The binder in this study covers a patch of BrxF, a P-loop-containing protein of the BREX-3 system from Bacillaceae. The patch runs from a helical face with exposed nonpolar side chains, across a cluster of charged residues, to a short strand and its neighboring loops. The 68-residue minibinder starts with its third helix along the helical face, its first strand beside the target's strand, and its N-terminal loop at one edge.

Target sequence: MSLRKQLETNIEAIKGQRYQFLLLSFQANIKSKITVALKEVGASTFNLNLLLANKLKELPISKRKRAVKDILREALNEVKDEVVYFERIEYLFDEELNQDPLKLFEYLSGNKVLLINWPGDVRVNGLSYGTPGHPEYYQVDGYQDHLVAL

Starting binder: MNLDDLTDDELRAALKAIIETRPDVSVWYDGESYTPREVLKLLDEGETDIALSFVIRIKLRIKALRRR

In silico complex, binder last:
Amino acid sequence: MSLRKQLETNIEAIKGQRYQFLLLSFQANIKSKITVALKEVGASTFNLNLLLANKLKELPISKRKRAVKDILREALNEVKDEVVYFERIEYLFDEELNQDPLKLFEYLSGNKVLLINWPGDVRVNGLSYGTPGHPEYYQVDGYQDHLVAL
Amino acid sequence: MNLDDLTDDELRAALKAIIETRPDVSVWYDGESYTPREVLKLLDEGETDIALSFVIRIKLRIKALRRR
Repeated sequence: MSLRKQLETNIEAIKGQRYQFLLLSFQANIKSKITVALKEVGASTFNLNLLLANKLKELPISKRKRAVKDILREALNEVKDEVVYFERIEYLFDEELNQDPLKLFEYLSGNKVLLINWPGDVRVNGLSYGTPGHPEYYQVDGYQDHLVAL
Repeated sequence: MNLDDLTDDELRAALKAIIETRPDVSVWYDGESYTPREVLKLLDEGETDIALSFVIRIKLRIKALRRR
């Protein structure tokens, strides 16, 4: 099955779910093929790190973590395409932002299907990013039905 | 300035400034932790994406502290 077809099948399946987001896990050697397939399914691509950084630089540090939700929701409301791809999301793991990325994706996925380049590890029963002891460490159980290994 | 438009030379200058002020700061990227000296070396080897990720995350911290 082609990457385009795999994406289409998973997008259609997640549309029937409460939270319409998918975490894409793939090796770097197929990144260019993934990029083509994402374009073929009509996804608008954003670097979430840059989107946030450009908006947050205008705010005092004390207001930044509470602003993340609204910044991303407003950005998504201006996108015409039904499917959105976040190609870099690592800023969400920064200690200063104090975000729960999976809960954030649940919140953002109401009217659009979100595809997310997952930068962390995939475990049998959950997800992680970094290692224990690092300030950016994140761990969550579940979400297997949101994972797409490509 | 729009952070999307940072050049390799601007990234290098930002990394050198971070080295002088916060040499011990690190970020996690692609399974490893990096200091600004390590990222500068990777940028010199052509690794622009990690340098951009590092600079935007740390530069915002430094600017916020200085603007207080």

All structures and outcomes here come from computation, and no affinity has been measured. Every edit is to the binder, and each trial is compared with the baseline, the best design up to that point.

## Trial 1: positions 3 and 29

The edits are L to V at position 3 and Y to P at position 29. L3 rests on target A53, N54 and K57, while Y29 packs and hydrogen-bonds with target R88. The variant is predicted to bind worse, and no reliable pose emerges. Valine has less reach, and proline suits a strand poorly, so either could be responsible.

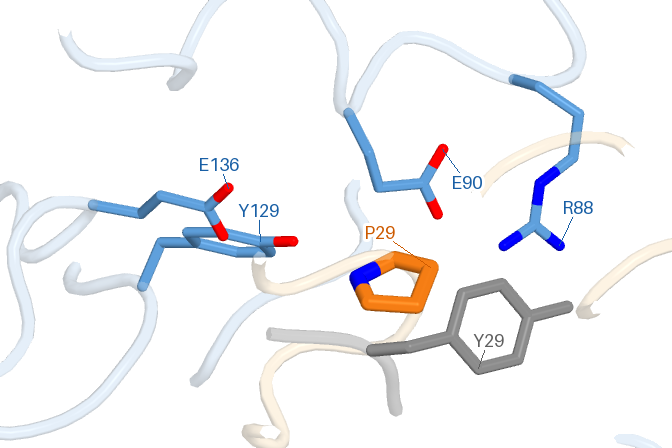
Y to P at position 29 near target R88 and E90, overlaid on the earlier pose, with the old side chain gray, the new one orange and target residues blue. Here and below, any dashes link polar atoms that lie close in one sampled model; the discussion ignores those that don't recur across predictions.

## Trial 2: positions 3 and 28

L to D at position 3 comes with W to F at position 28. L3 lies on the target's helical face; W28 covers target Y129, G130, T131 and H134, and its backbone hydrogen-bonds to Y129 and E136. The pair is predicted to bind worse, with an uncertain pose. Putting a charge in place of leucine's nonpolar contact is a plausible cause, though the smaller ring may contribute.

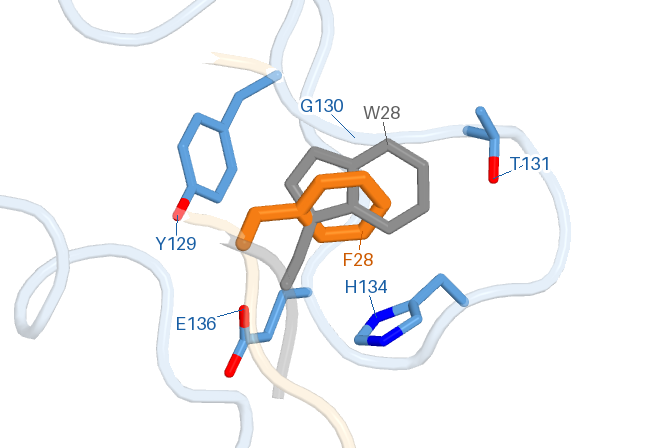
W to F at position 28, beside target Y129, H134 and E136.

## Trial 3: positions 52 and 57

This trial makes L to W at position 52 and R to T at position 57. Binder L52 touches target L50. Binder R57 lies against target E90 and Y91 and forms salt bridges with D94 and E136. Predicted binding is worse, and the binder has no dependable placement. Threonine cannot replace arginine's reach or charge, and tryptophan may crowd its site.

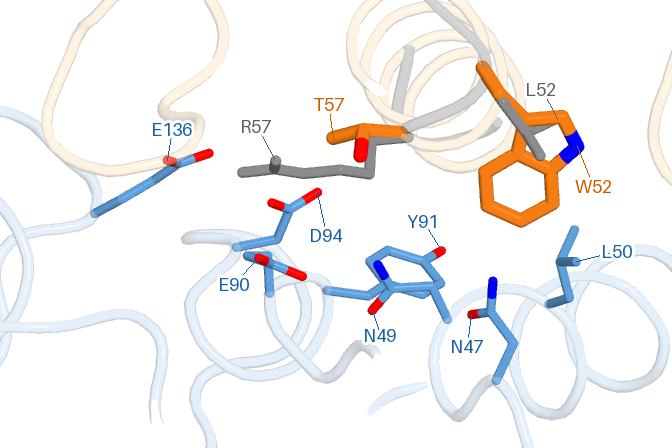
L to W at position 52 and R to T at position 57, overlaid on the earlier pose near target L50, D94 and E136.

## Trial 4: positions 60 and 64

The edits are L to Y at position 60 and A to L at position 64. Binder L60 sits on target A53, K57 and Y91, and binder A64 on target I61. The variant is predicted to bind about as well as the baseline, which stays. The tyrosine finds no lasting contact, the new leucine meets target R64, and binder R57 loses target D94. The added bulk seems to rearrange contacts without net benefit.

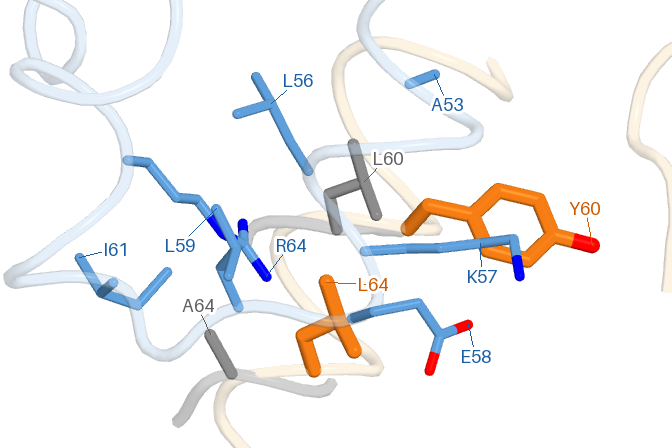
L to Y at position 60 and A to L at position 64, near target K57, I61 and R64.

## Trial 5: position 28

The single edit is W to I at position 28, where the tryptophan spans target Y129, G130, T131 and H134. This design is predicted to bind better and becomes the baseline. Isoleucine keeps the backbone hydrogen bonds to target Y129 and E136, and all the packing except that on T131. Binder R61 gains a salt bridge to target E136, while binder D49 loses its bridge to target R88. A beta-branched residue favors strand geometry, which may steady the backbone pairing.

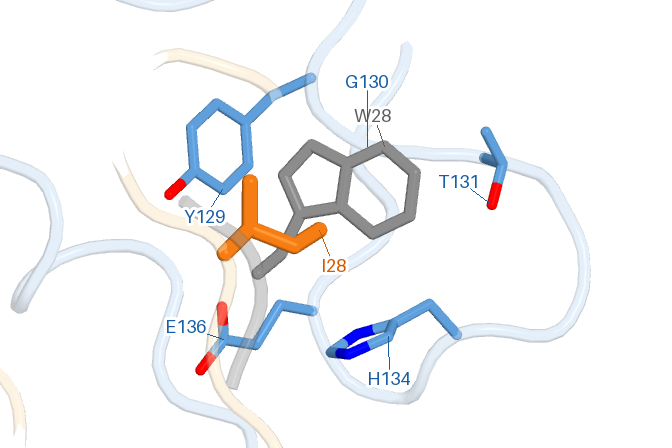
W to I at position 28, beside target Y129, G130, H134 and E136.

## Trial 6: position 53

Next is S to V at position 53, where the serine only grazes target N49. The variant is predicted to bind far worse and has no convincing pose. Valine is bulkier and lacks the hydroxyl, but so faint an original contact does not explain so large a drop.

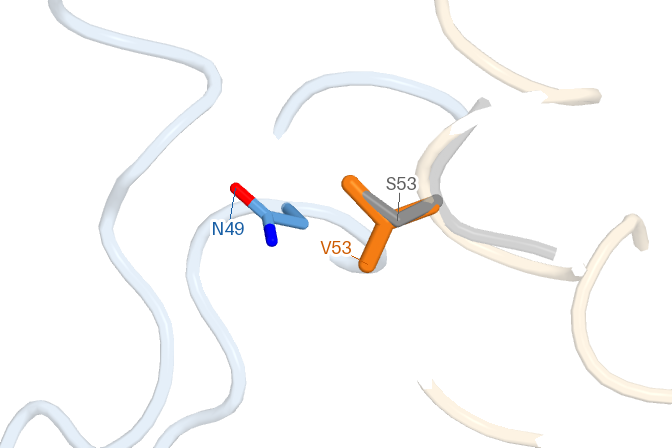
S to V at position 53, next to target N49.

## Trial 7: positions 29 and 60

Y to F at position 29 is paired with L to P at position 60. Y29 leans on target R88, and L60 on target A53, K57 and Y91. Together they are predicted to bind worse. F29 still meets target R88, but P60 merely brushes target R64. Binder D49 regains its bridge to target R88, and binder R61 loses target E136. The lost leucine packing may matter in this setting, although neither edit is tested alone here.

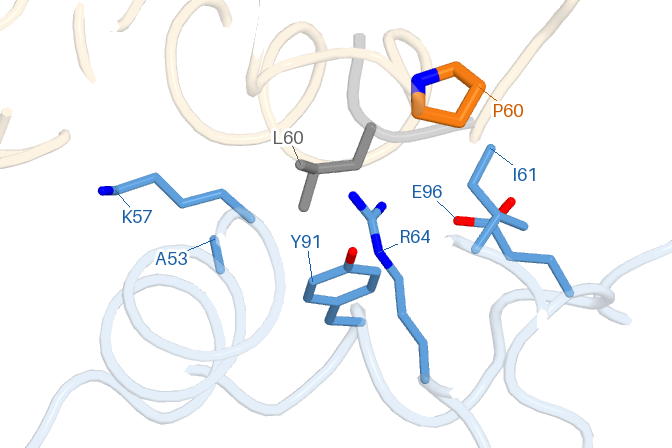
L to P at position 60, near target A53, K57, R64 and Y91.

## Trial 8: position 63

The edit is K to Q at position 63, whose lysine has no persistent contact with the target. Predicted binding is essentially unchanged, and the edit is not kept. Glutamine also stays clear of the target, which probably explains why removing the charge matters little.

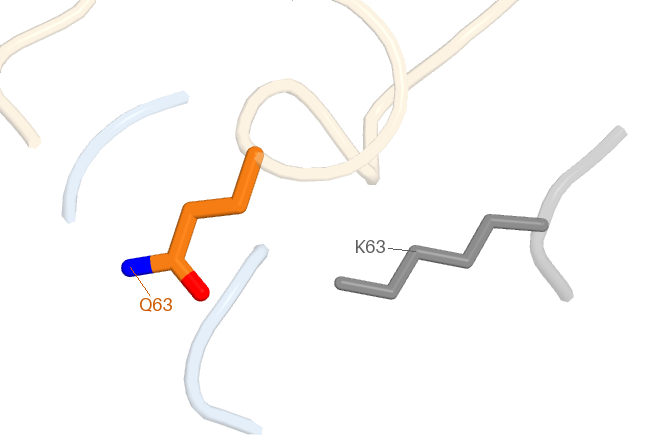
K to Q at position 63, with the old binder overlaid on the new pose and no target residue near enough to draw.

## Trial 9: positions 4 and 52

Here D to V at position 4 accompanies L to F at position 52. D4 skims target L50 and N54, and L52 packs against target L50. The result is predicted to bind far worse, with no trustworthy pose. Both edits alter the surroundings of target L50, but the contacts cannot say which is at fault.

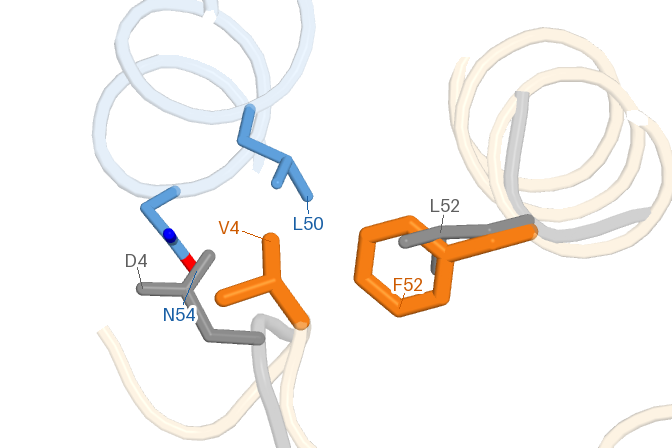
D to V at position 4 and L to F at position 52, overlaid on the earlier pose near target L50 and N54.

## Trial 10: positions 53 and 61

The edits are S to P at position 53 and R to H at position 61. S53 is just within reach of target N49; R61 bridges to target D94 and E136 and lies against E96. The design is predicted to bind much worse, and its placement is unresolved. Proline may distort the helix, while histidine, shorter and mostly neutral, is a poor substitute for arginine among acidic residues.

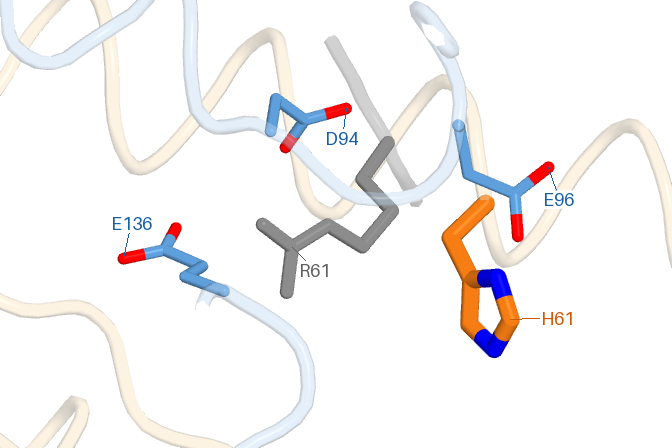
R to H at position 61, facing target D94, E96 and E136.

## Trial 11: positions 29 and 30

Y to R at position 29 joins D to N at position 30. Y29 packs on target R88, and D30 forms a salt bridge with that arginine while sitting near the like-charged target E90. The pair is predicted to bind far worse, leaving no reliable pose. Adding a positive charge and removing a negative one beside target R88 could turn attraction into repulsion.

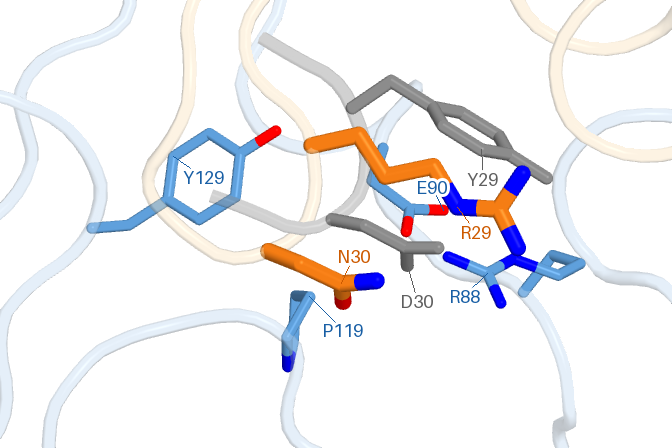
Y to R at position 29 and D to N at position 30, near target R88 and E90.

## Trial 12: positions 57 and 64

This trial combines R to F at position 57 with A to R at position 64. Binder R57 touches target E90 and Y91 and pairs with E136; binder A64 touches target I61. Predicted binding is far worse, and the pose is uncertain. Like threonine earlier, phenylalanine offers no charge to the acidic cluster. The new arginine near target R64 could also be unfavorable.

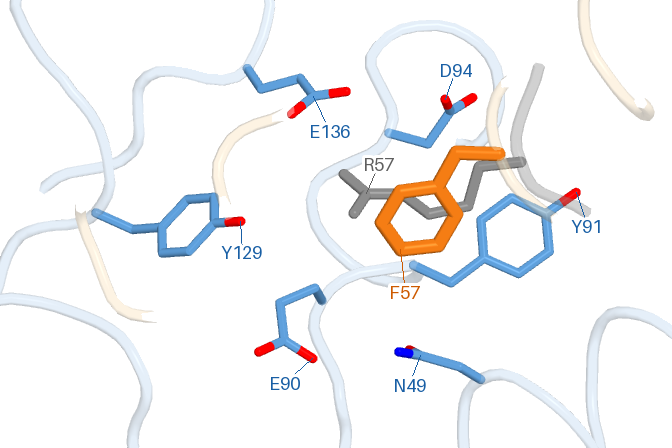
R to F at position 57, among target E90, Y91, D94 and E136.

## Trial 13: position 3

L to E at position 3 replaces the leucine lying on target A53, N54 and K57. The variant is predicted to bind worse and lacks a settled pose. Glutamate could in principle pair with target K57, but any such benefit apparently fails to offset the lost nonpolar packing.

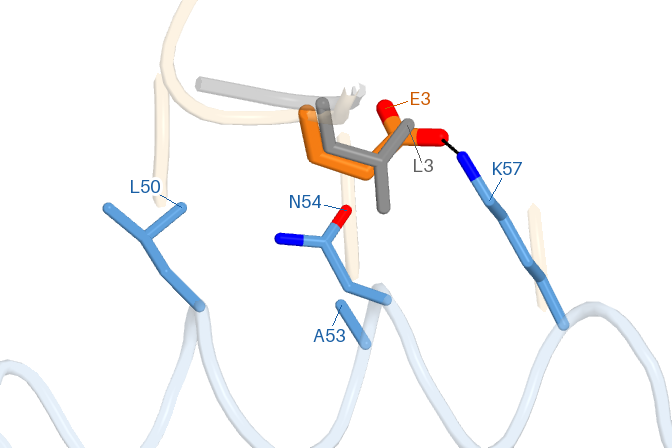
L to E at position 3, near target A53, N54 and K57.

## Trial 14: position 3

L to H at position 3 changes the same contact with target A53, N54 and K57. This variant is predicted to bind worse, again without a dependable pose. Taken with the valine, aspartate and glutamate variants, it suggests that both leucine's length and its nonpolar character suit the site, although only glutamate and histidine are tested alone.

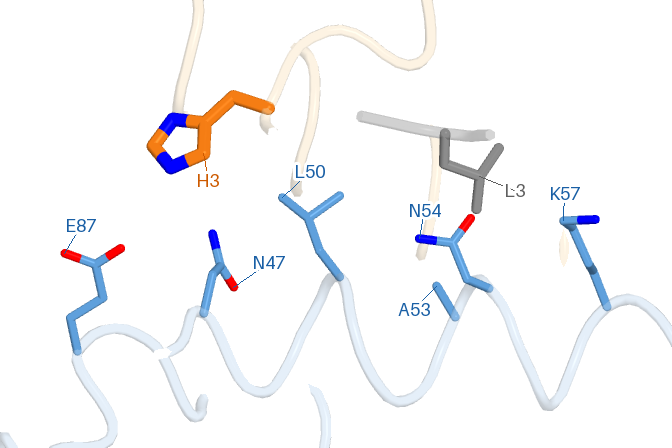
L to H at position 3, overlaid on the earlier pose near target A53, N54 and K57.

## Trial 15: positions 56 and 68

The edits are I to V at position 56 and R to K at position 68. Binder I56 covers target N49, L50 and A53, whereas R68 has no regular partner. The design is predicted to bind worse. V56 reaches only target A53, K68 stays unengaged, and binder A64 loses target I61. The shorter side chain at 56 is the likelier cause, since it leaves part of the helical face uncovered.

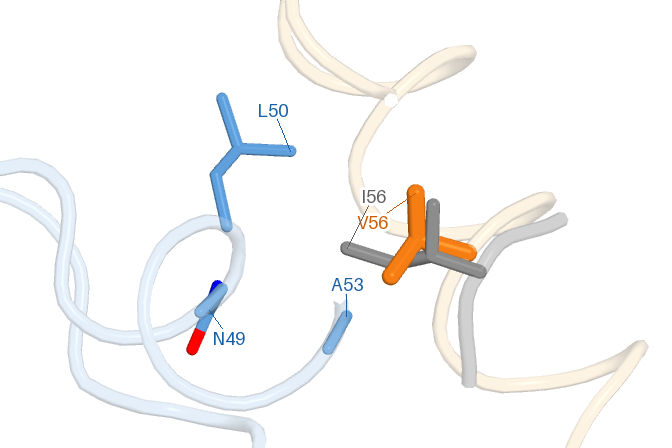
I to V at position 56, against target N49, L50 and A53.

## Trial 16: positions 29 and 53

Y to F at position 29 comes with S to V at position 53. Y29 rests on target R88, and S53 lightly touches target N49. The combination is predicted to bind better, and both edits enter the baseline.

F29 now packs on target E90, and V53 on target N49 and L50. Binder D49 picks up target L50, and binder L60 reaches target L56. Meanwhile binder N2 and L3 lose their hydrogen bonds to target N54, and binder L52 leaves target L50. Valine alone fared far worse in trial 6, so its effect depends on context. Removing the tyrosine hydroxyl may allow a shift that makes room for it.

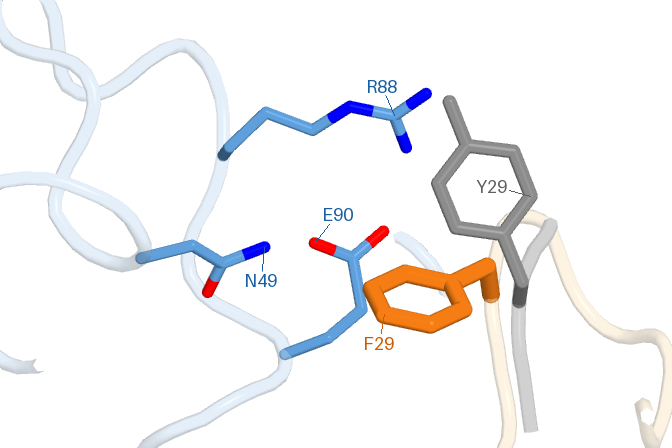
Y to F at position 29, near target N49, R88 and E90.

## Trial 17: positions 49 and 52

The edits are D to E at position 49 and L to F at position 52. Binder D49 touches target L50, while L52 now has no stable contact. This pair is predicted to bind better and is carried forward.

E49 keeps target L50 and adds a hydrogen bond to target N47. F52 packs on target L50 and N54, and binder D5 gains a salt bridge to target K57. Both larger side chains seem to span gaps, though their contributions cannot be separated. The same phenylalanine was part of the poor variant in trial 9, with a different partner edit and baseline.

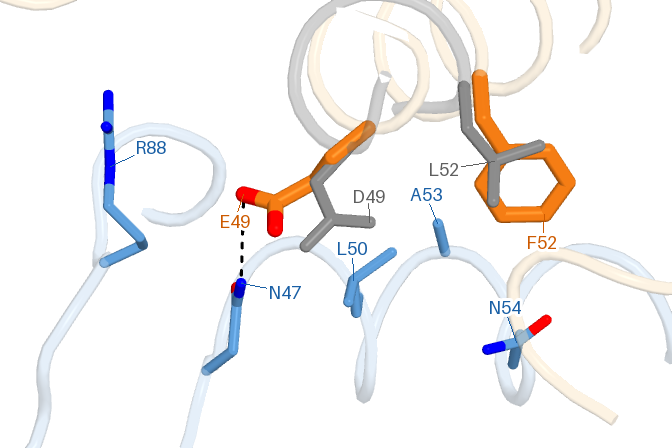
D to E at position 49 and L to F at position 52, beside target N47, L50 and N54.

## Trial 18: positions 2 and 5

N to D at position 2 accompanies D to G at position 5. N2 grazes target N54, and D5 pairs with target K57. The variant is predicted to bind much as before, so the baseline stands. D2 remains a marginal contact and G5 has no steady partner. The lost salt bridge, at the edge of the interface, appears to be worth little.

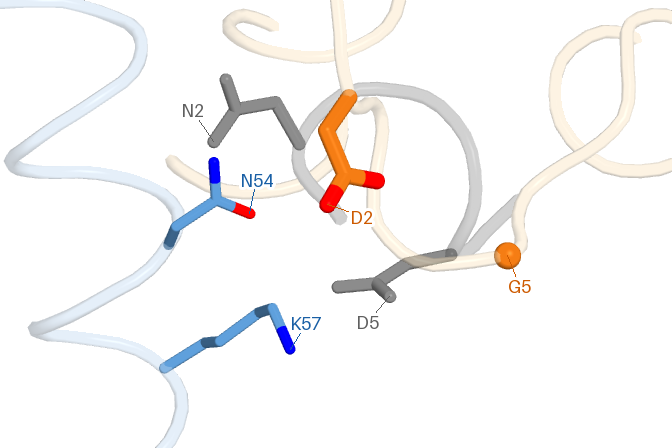
N to D at position 2 and D to G at position 5, near target N54 and K57.

## Trial 19: position 60

The edit is L to P at position 60, where the leucine packs on target L56, K57 and R64. Predicted binding stays about level, and the edit is not adopted. P60 meets target I61, and its backbone hydrogen-bonds to target R64. Binder F52 gains target A53 and binder I56 a backbone bond to target R64, but binder V53 loses target L50 and binder R61 its salt bridges. Gains may offset losses here, so proline's cost, if it caused the drop in trial 7, depends on the surrounding sequence.

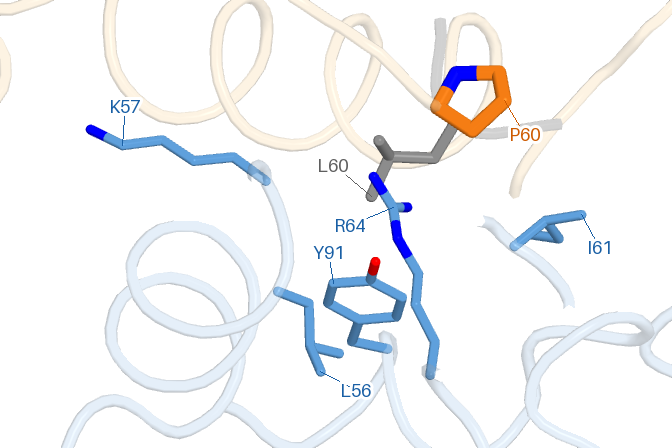
L to P at position 60, near target L56, K57, I61 and R64.

## What the target wants

The best design comes from trial 17. It carries I28, F29, E49, F52 and V53, has a confidently modelled interface, and is predicted to bind far better than the start.

Final binder: MNLDDLTDDELRAALKAIIETRPDVSVIFDGESYTPREVLKLLDEGETEIAFVFVIRIKLRIKALRRR

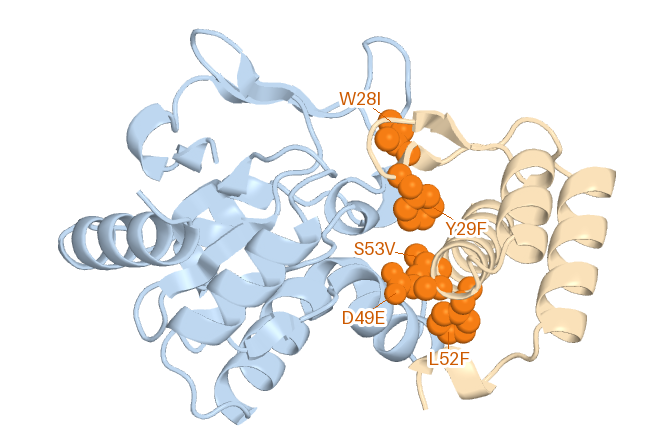
The final complex, with the target pale blue, the binder pale orange and the side chains that differ from the start as orange spheres.

On the helical face around target L50 and A53, the predictions favor close nonpolar packing from binder L3, F52, V53 and I56, with binder E49 reaching target N47. At the target's strand they favor isoleucine at binder position 28, with backbone bonds to target Y129 and E136. Phenylalanine at 29 and valine at 53 are favored as a pair, and E49 and F52 likewise have support only together.

The acidic cluster of target D94 and E136 appears to want arginines at binder positions 57 and 61, and target R88 an acidic neighbor at 30, although this evidence comes from paired edits. Binder positions 2, 5, 60 and 63 tolerate some change without a predicted gain. The predictions argue against polar residues at binder position 3, a shorter side chain at 56, added positive charge beside target R88, and proline at 29 or 53.